# Nanobody replacements against V-type ATP synthase subunit F

The target is bacterial V-type ATP synthase subunit F: MFNIAIIGDKDTIWPFKAFGFAVYPLKDINDANEMLKGMLNKNYSIIFVTEDVFKQCEQQIQEIQSLPLPAIVILPNNQGSQGIGQGRLQQILRRAVGSEIGQGT

The starting nanobody, numbered sequentially along its chain, is: QVQLVESGGGSVQAGGSLRLSCAASGNTSSINSMGWFRQGPGKEREGVASIFLSLGSTYYTDSVKGRFTISQDNAKNTIYLQMNSLKPEDTAMYFCAGGPFFIVGNFIPSLYDYWGRGTQVTVSS

The two are predicted to dock like this:
Amino acid sequence: MFNIAIIGDKDTIWPFKAFGFAVYPLKDINDANEMLKGMLNKNYSIIFVTEDVFKQCEQQIQEIQSLPLPAIVILPNNQGSQGIGQGRLQQILRRAVGSEIGQGT
Amino acid sequence: QVQLVESGGGSVQAGGSLRLSCAASGNTSSINSMGWFRQGPGKEREGVASIFLSLGSTYYTDSVKGRFTISQDNAKNTIYLQMNSLKPEDTAMYFCAGGPFFIVGNFIPSLYDYWGRGTQVTVSS
């Protein structure tokens, strides 16, 4: 079982719960830094962030970039409902979890 | 079909500079991030630098920070890697990669959909 989380607006991130992600919905973007800080304490291997969360938290993310975990993956806004199909996402996650996350620990 | 073509590799003495280019062609609408990976003799392929094309945000592996700069020219669908203060350890085949995600913290090659054939960089002592 791999610890993968996603943070962003509820409508964008909630469908990822079906893939076993821990979902962290934000109602107010100004809460993003505090929520991400709490998530970094939970030993996730990958944290997906929406583009607006990345903009809000860019300094915090840069401060952790030298750590071996977690990898921070940004979902671009121009790829919202149309950017990543469900089958495409599953394929990407199987490959990342099966080959890259196991190597990084 | 997307094609990534690297250029600008070559041989240089330690302390020198090179500038790599990677031109993207074809249907690039699914490419939101591009980056550089390298593979030295007898080593695993490693991430070097990446750029988030919409925002210009960049990420570098620690061993190149301060020496290498990734940049973009969106009008030409091209990214660059300016490599300064080169060391023999930088000797590798350098690959351009493209995909939908920008990744910070650790490079994850399987999240990149498109790869170039590579350009060789050789740094002699």

All structures and binding outcomes here are computational predictions, and none has been measured.

## F102L + S110Y

The F102L + S110Y mutant is predicted to bind more weakly than the starting design, our initial baseline. Originally, CDR3 residue Phe102 lies against the target's Phe54 and Ile74, while Ser110 meets its Arg95. The mutant cannot be placed reliably, so neither replacement can be singled out.

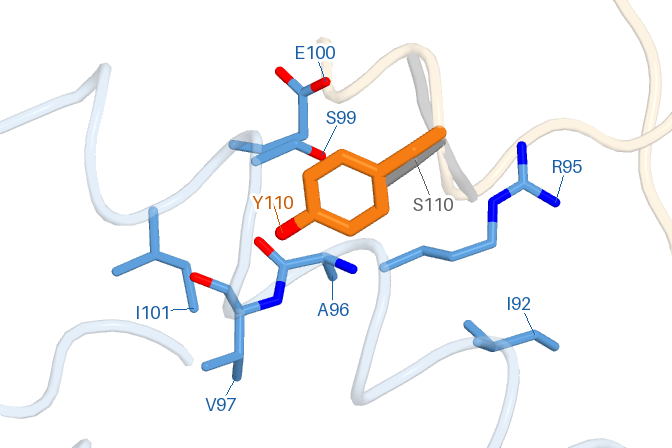
S110Y, overlaid on the earlier design's pose near target Arg95, Ala96 and Glu100, with the old side chain gray, the new one orange and target residues blue. These views use one predicted model apiece and draw its polar contacts as dashes; the text goes by what most predictions agree on, which may be fewer bonds.

## V104Q

Predicted affinity decreases with V104Q. Val104 in CDR3 contacts the target's Ile61 and Gln65 and pairs its backbone with Ile72. The mutant's pose is uncertain, but a longer, polar side chain plausibly fits this partly hydrophobic site poorly.

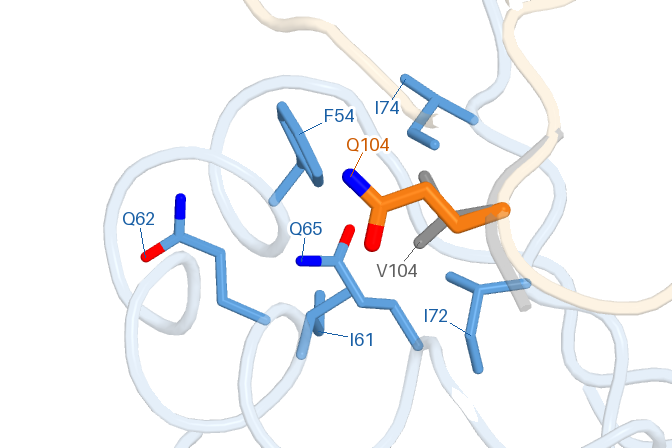
V104Q near target Ile61, Gln65 and Ile72.

## F101Q + V104I

F101Q + V104I ranks lower, again without a trustworthy pose. Phe101 in CDR3 normally covers the target's Val73, Leu75 and Ile92. Glutamine could be too polar there, or isoleucine too large at 104; the pair does not distinguish these.

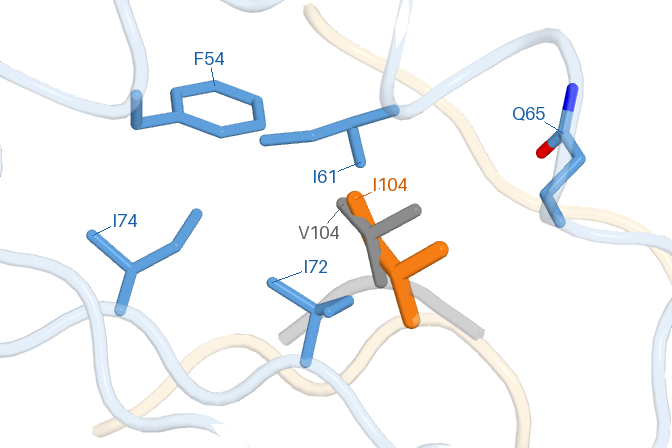
V104I near target Phe54, Ile61 and Ile72.

## F52Y + S110A

The modelled interaction gets stronger with F52Y + S110A, which becomes the baseline. Tyr52 in CDR2 keeps phenylalanine's contacts with the target's Glu51 and Ile74 and adds a hydrogen bond to Glu51. Ala110 touches target Arg95 as serine did. The new bond is an appealing explanation, though neither replacement is tested alone.

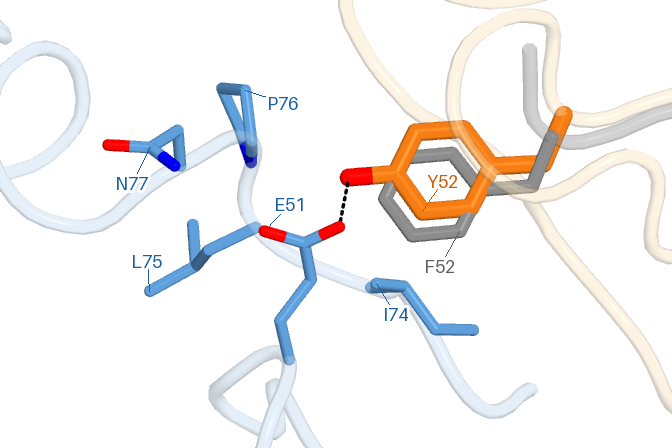
F52Y beside target Glu51 and Ile74.

## F101Y

F101Y is expected to be a weaker binder. The tyrosine retains the target's Val73, Leu75, Pro76 and Ile84 as neighbours but loses Ile92. Its hydroxyl is probably costly to accommodate on such a nonpolar surface.

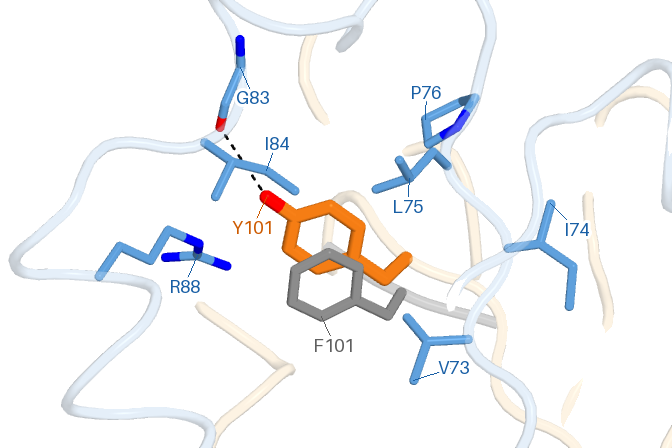
F101Y near target Val73, Leu75, Pro76 and Ile84.

## N32Y

N32Y is predicted to bind more tightly and is carried forward. Asn32 in CDR1 only grazes the target's Pro76, whereas tyrosine rests against Pro76 and Ile84 and hydrogen-bonds to the backbone of Gln82 and Ile84. A ring with a polar tip seems well suited to a loop offering both nonpolar surface and free backbone groups. In CDR3, Pro100 also gains target Ile92, and Phe101 gains Leu89 and Leu93.

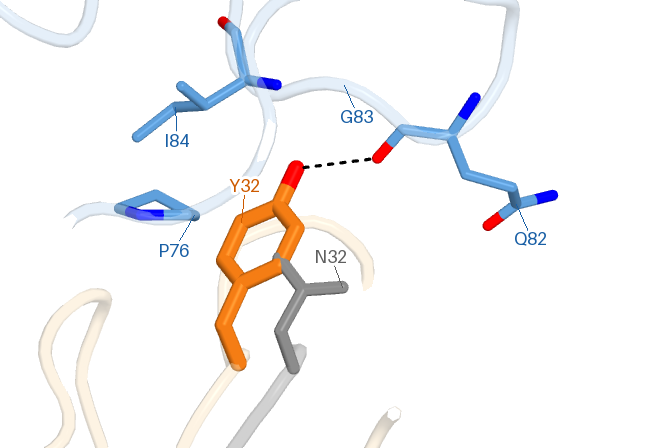
N32Y beside target Pro76, Gln82 and Ile84.

## S30Y + A110G

Predicted affinity is essentially unchanged by S30Y + A110G, so the baseline stays. Ser30 in CDR1 has no steady partner, while tyrosine lies along the target's Arg88 and hydrogen-bonds to it. Gly110, however, nearly gives up alanine's contact with target Glu100, and the binder's Phe101 and Ile108 lose target Leu89 and Ile101, respectively. Gains and losses may cancel.

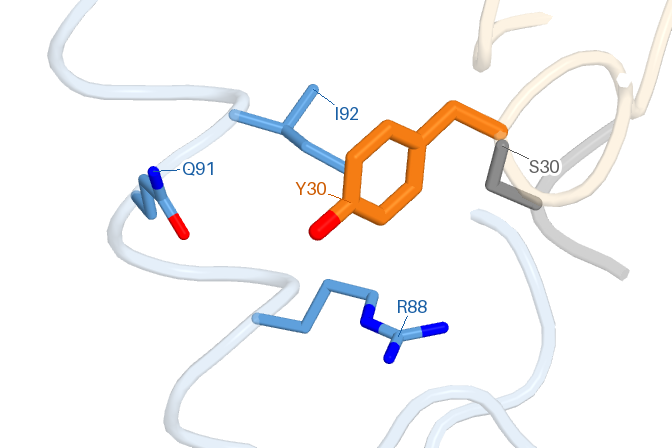
S30Y near target Arg88, Gln91 and Ile92.

## G105T

G105T ranks far lower. Gly105 in CDR3 only brushes the target's Gln65; threonine contacts it fully and hydrogen-bonds to the backbone of Pro70, Ala71 and Ile72. These additions do not explain the result. Perhaps the loop needs a backbone conformation that glycine adopts easily and a beta-branched residue resists.

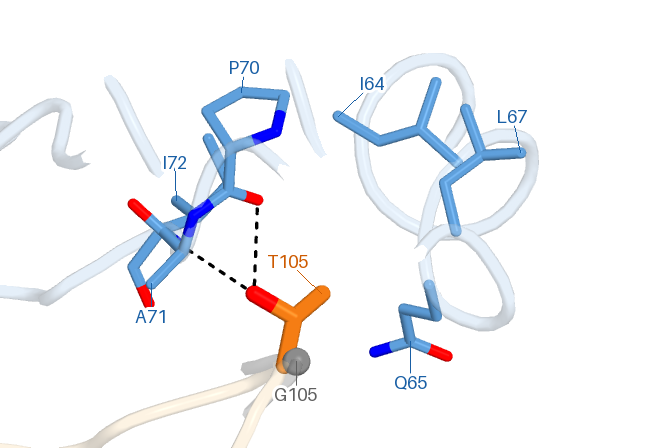
G105T near target Gln65, Pro70, Ala71 and Ile72.

## Y32I + I108W

With Y32I + I108W, the modelled interaction gets weaker. Ile32 keeps the target's Pro76 but loses Ile84 and the backbone hydrogen bonds. Trp108 in CDR3 keeps target Ile46 and trades Ile101 for Ala71, Ala96 and Glu100. The binder's Pro100 and Phe101 also lose contacts. Removing the tyrosine may outweigh the broader tryptophan surface, but their effects are not separated.

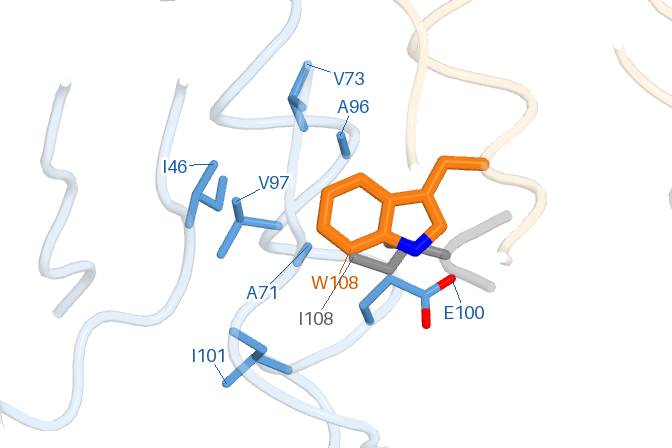
I108W near target Ile46, Ala71, Ala96 and Glu100.

## Y32S

Y32S is predicted to bind more weakly. Serine still touches the target's Pro76, but is apparently too short to carry its hydroxyl to the Gln82 and Ile84 backbone. CDR3 gains a contact with target Ile72 while losing those with Pro68, Leu93 and Ile101.

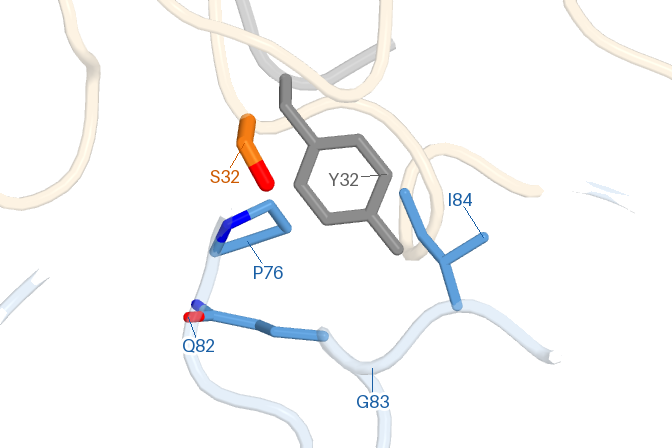
Y32S near target Pro76, Gln82 and Ile84.

## N106L

Predicted affinity falls with N106L. Asn106 in CDR3 hydrogen-bonds to the backbone of the target's Pro68; leucine cannot, and leans on Ala71 instead. The binder's Ile108 also loses target Ile46, and Phe101 loses Leu89. A small hydrophobic contact seems poor compensation.

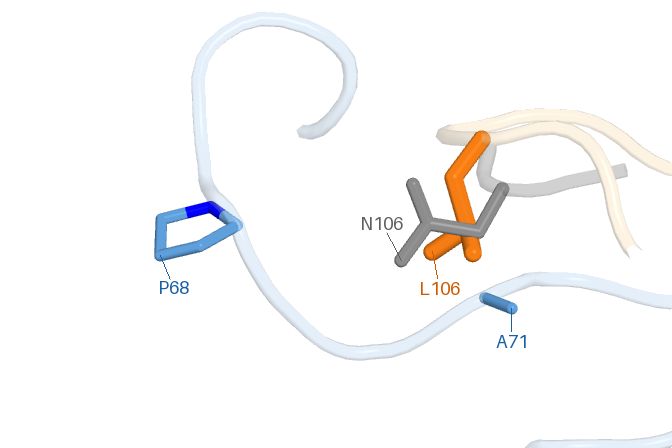
N106L beside target Pro68 and Ala71.

## A110L

A110L ranks about level with the baseline and is not kept. Alanine touches the target's Glu100, whereas leucine reaches its Ile101. This looks like one peripheral contact exchanged for another.

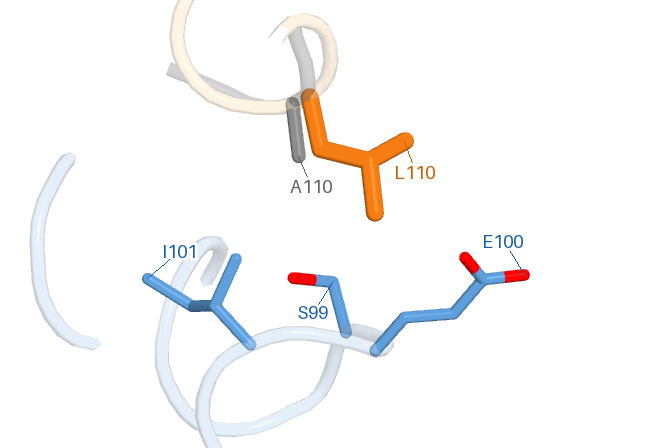
A110L near target Ser99, Glu100 and Ile101.

## S54K

S54K leaves the modelled interaction about the same, and the baseline stands. Ser54 in CDR2 hardly meets the target's Glu51, while lysine forms a salt bridge with it. The cost of desolvating and ordering a flexible lysine may offset that attraction.

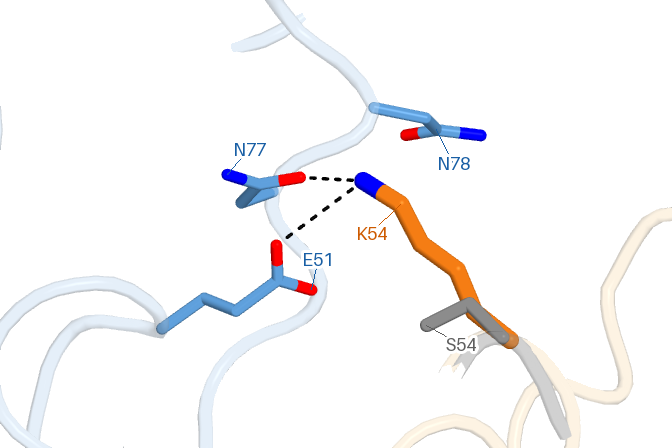
S54K near target Glu51, Asn77 and Asn78.

## F101Y with Tyr32 present

On this baseline, F101Y is again expected to be a weaker binder. Tyr101 keeps the target's Val73, Leu75, Pro76 and Leu89 but loses Ile92 and Leu93, and the binder's Tyr32, Pro100 and Asn106 lose contacts too. Ile92 drops out in both backgrounds, supporting the idea that a hydroxyl disturbs this hydrophobic patch.

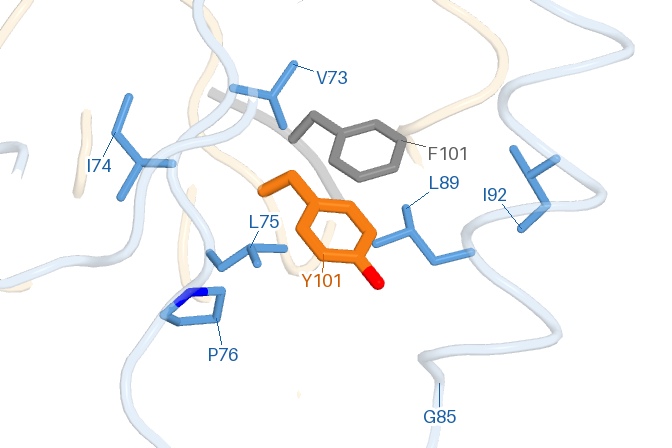
F101Y near target Val73, Leu75, Leu89 and Ile92.

## F102L

Predicted affinity decreases sharply with F102L alone. Leucine preserves the backbone pairing and side-chain contact with the target's Ile74 but no longer reaches its Phe54. The binder's Tyr32, Phe101 and Leu111 also shed contacts. The meeting of the two aromatic rings probably anchors CDR3, and its loss could account for the F102L + S110Y result.

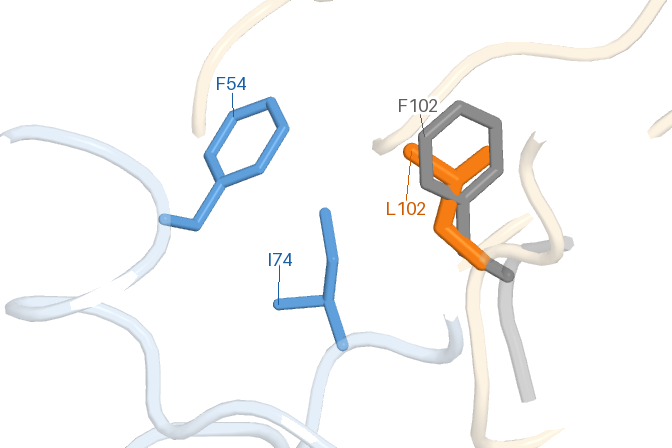
F102L beside target Phe54 and Ile74.

## Y32D

The Y32D mutant ranks lower. Aspartate retains only the target's Pro76, and CDR3 loses contacts through Pro100, Phe101 and Ile108. Like serine and isoleucine, it fails to reach target Gln82 and Ile84, suggesting that tyrosine's length and hydroxyl matter together.

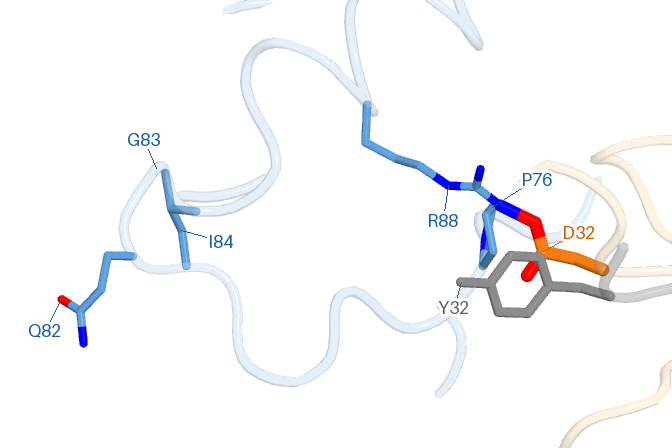
Y32D near target Pro76, Gln82 and Ile84.

## F101V

F101V is predicted to bind more tightly and becomes the baseline. Valine keeps the target's Val73 and Ile92 while giving up Leu75, Pro76, Leu89 and Leu93. Elsewhere, the binder's Thr58 gains a backbone hydrogen bond to target Gln62, and Asn106 trades its Pro68 bond for backbone pairing with Pro70 and contact with Ala71. Binder Tyr59 and Val104 release target Gln65. Valine is nonpolar and favors extended backbones, so it may help CDR3 settle along the target strand despite covering less surface.

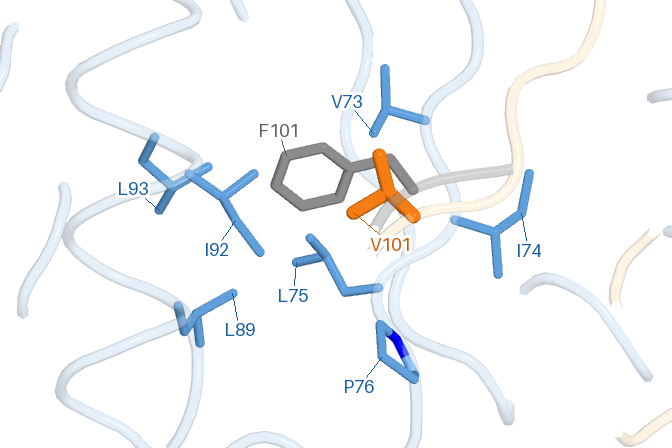
F101V near target Val73, Leu75 and Ile92.

## Y52F + Y112R

The modelled interaction gets much weaker with Y52F + Y112R. Phe52 keeps the target's Glu51 and Ile74 and gains Phe54, but loses the hydrogen bond to Glu51. CDR3 position 112 only skims target Arg95 with either side chain, though arginine brings a like charge nearby. Binder Asn106 loses its pairing with target Pro70, and Ile108 loses Ile46 and Ala71. Either replacement could be responsible.

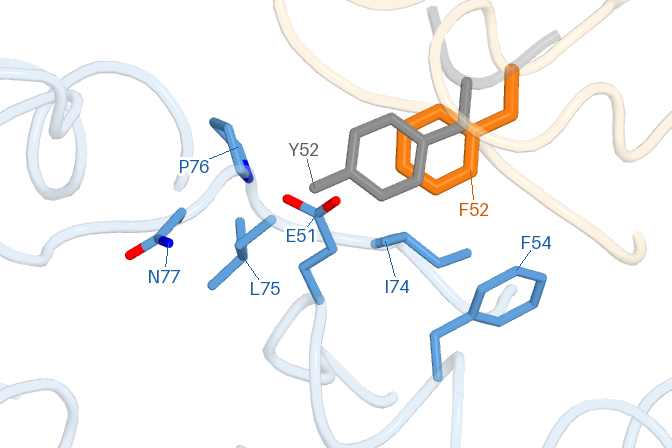
Y52F near target Glu51, Phe54 and Ile74.

## The resulting nanobody

The best design carries N32Y + F52Y + F101V + S110A, has a confidently modelled interface, and is predicted to bind far more tightly than the start.

Its sequence is: QVQLVESGGGSVQAGGSLRLSCAASGNTSSIYSMGWFRQGPGKEREGVASIYLSLGSTYYTDSVKGRFTISQDNAKNTIYLQMNSLKPEDTAMYFCAGGPVFIVGNFIPALYDYWGRGTQVTVSS

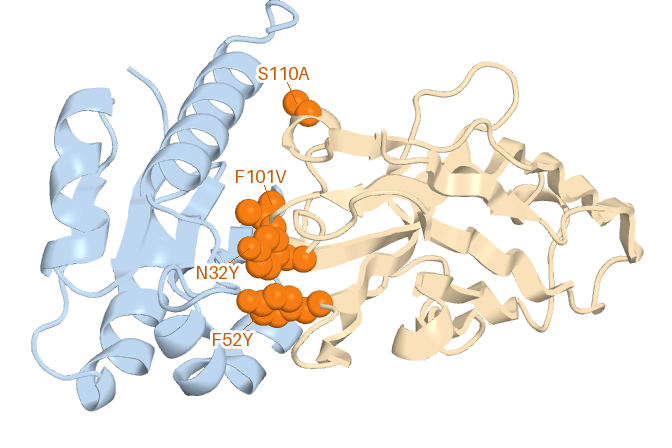
The final complex, with the target pale blue, the binder pale orange and side chains that differ from the start as orange spheres.

## What this target wants from a binder

The predictions favor a CDR3 running along the target's Pro70 to Ile74 segment, held by backbone hydrogen bonds from binder residues 102, 104 and 106. Phe102 supplies an aromatic partner for target Phe54, and Val104 a compact one for Ile61. Position 101 does best small and nonpolar, sharing target Val73 and Ile92 with Leu111. Glycine is preferred at 105 and asparagine at 106, while Asp113 forms salt bridges with target Arg88 and Arg95.

Outside CDR3, tyrosine is favored at 32, although only its contact with target Pro76 persists in the final model. Tyrosine also appears useful at 52, bonding to target Glu51, but that evidence comes from paired replacements. Binder positions 54 and 110 seem more permissive.

The predictions argue against polar groups at 101 and 104, leucine at 102 or 106, threonine at 105 and shorter side chains at 32. Added contacts alone are a poor guide: Thr105 makes more and ranks far lower, while Val101 makes fewer and ranks higher.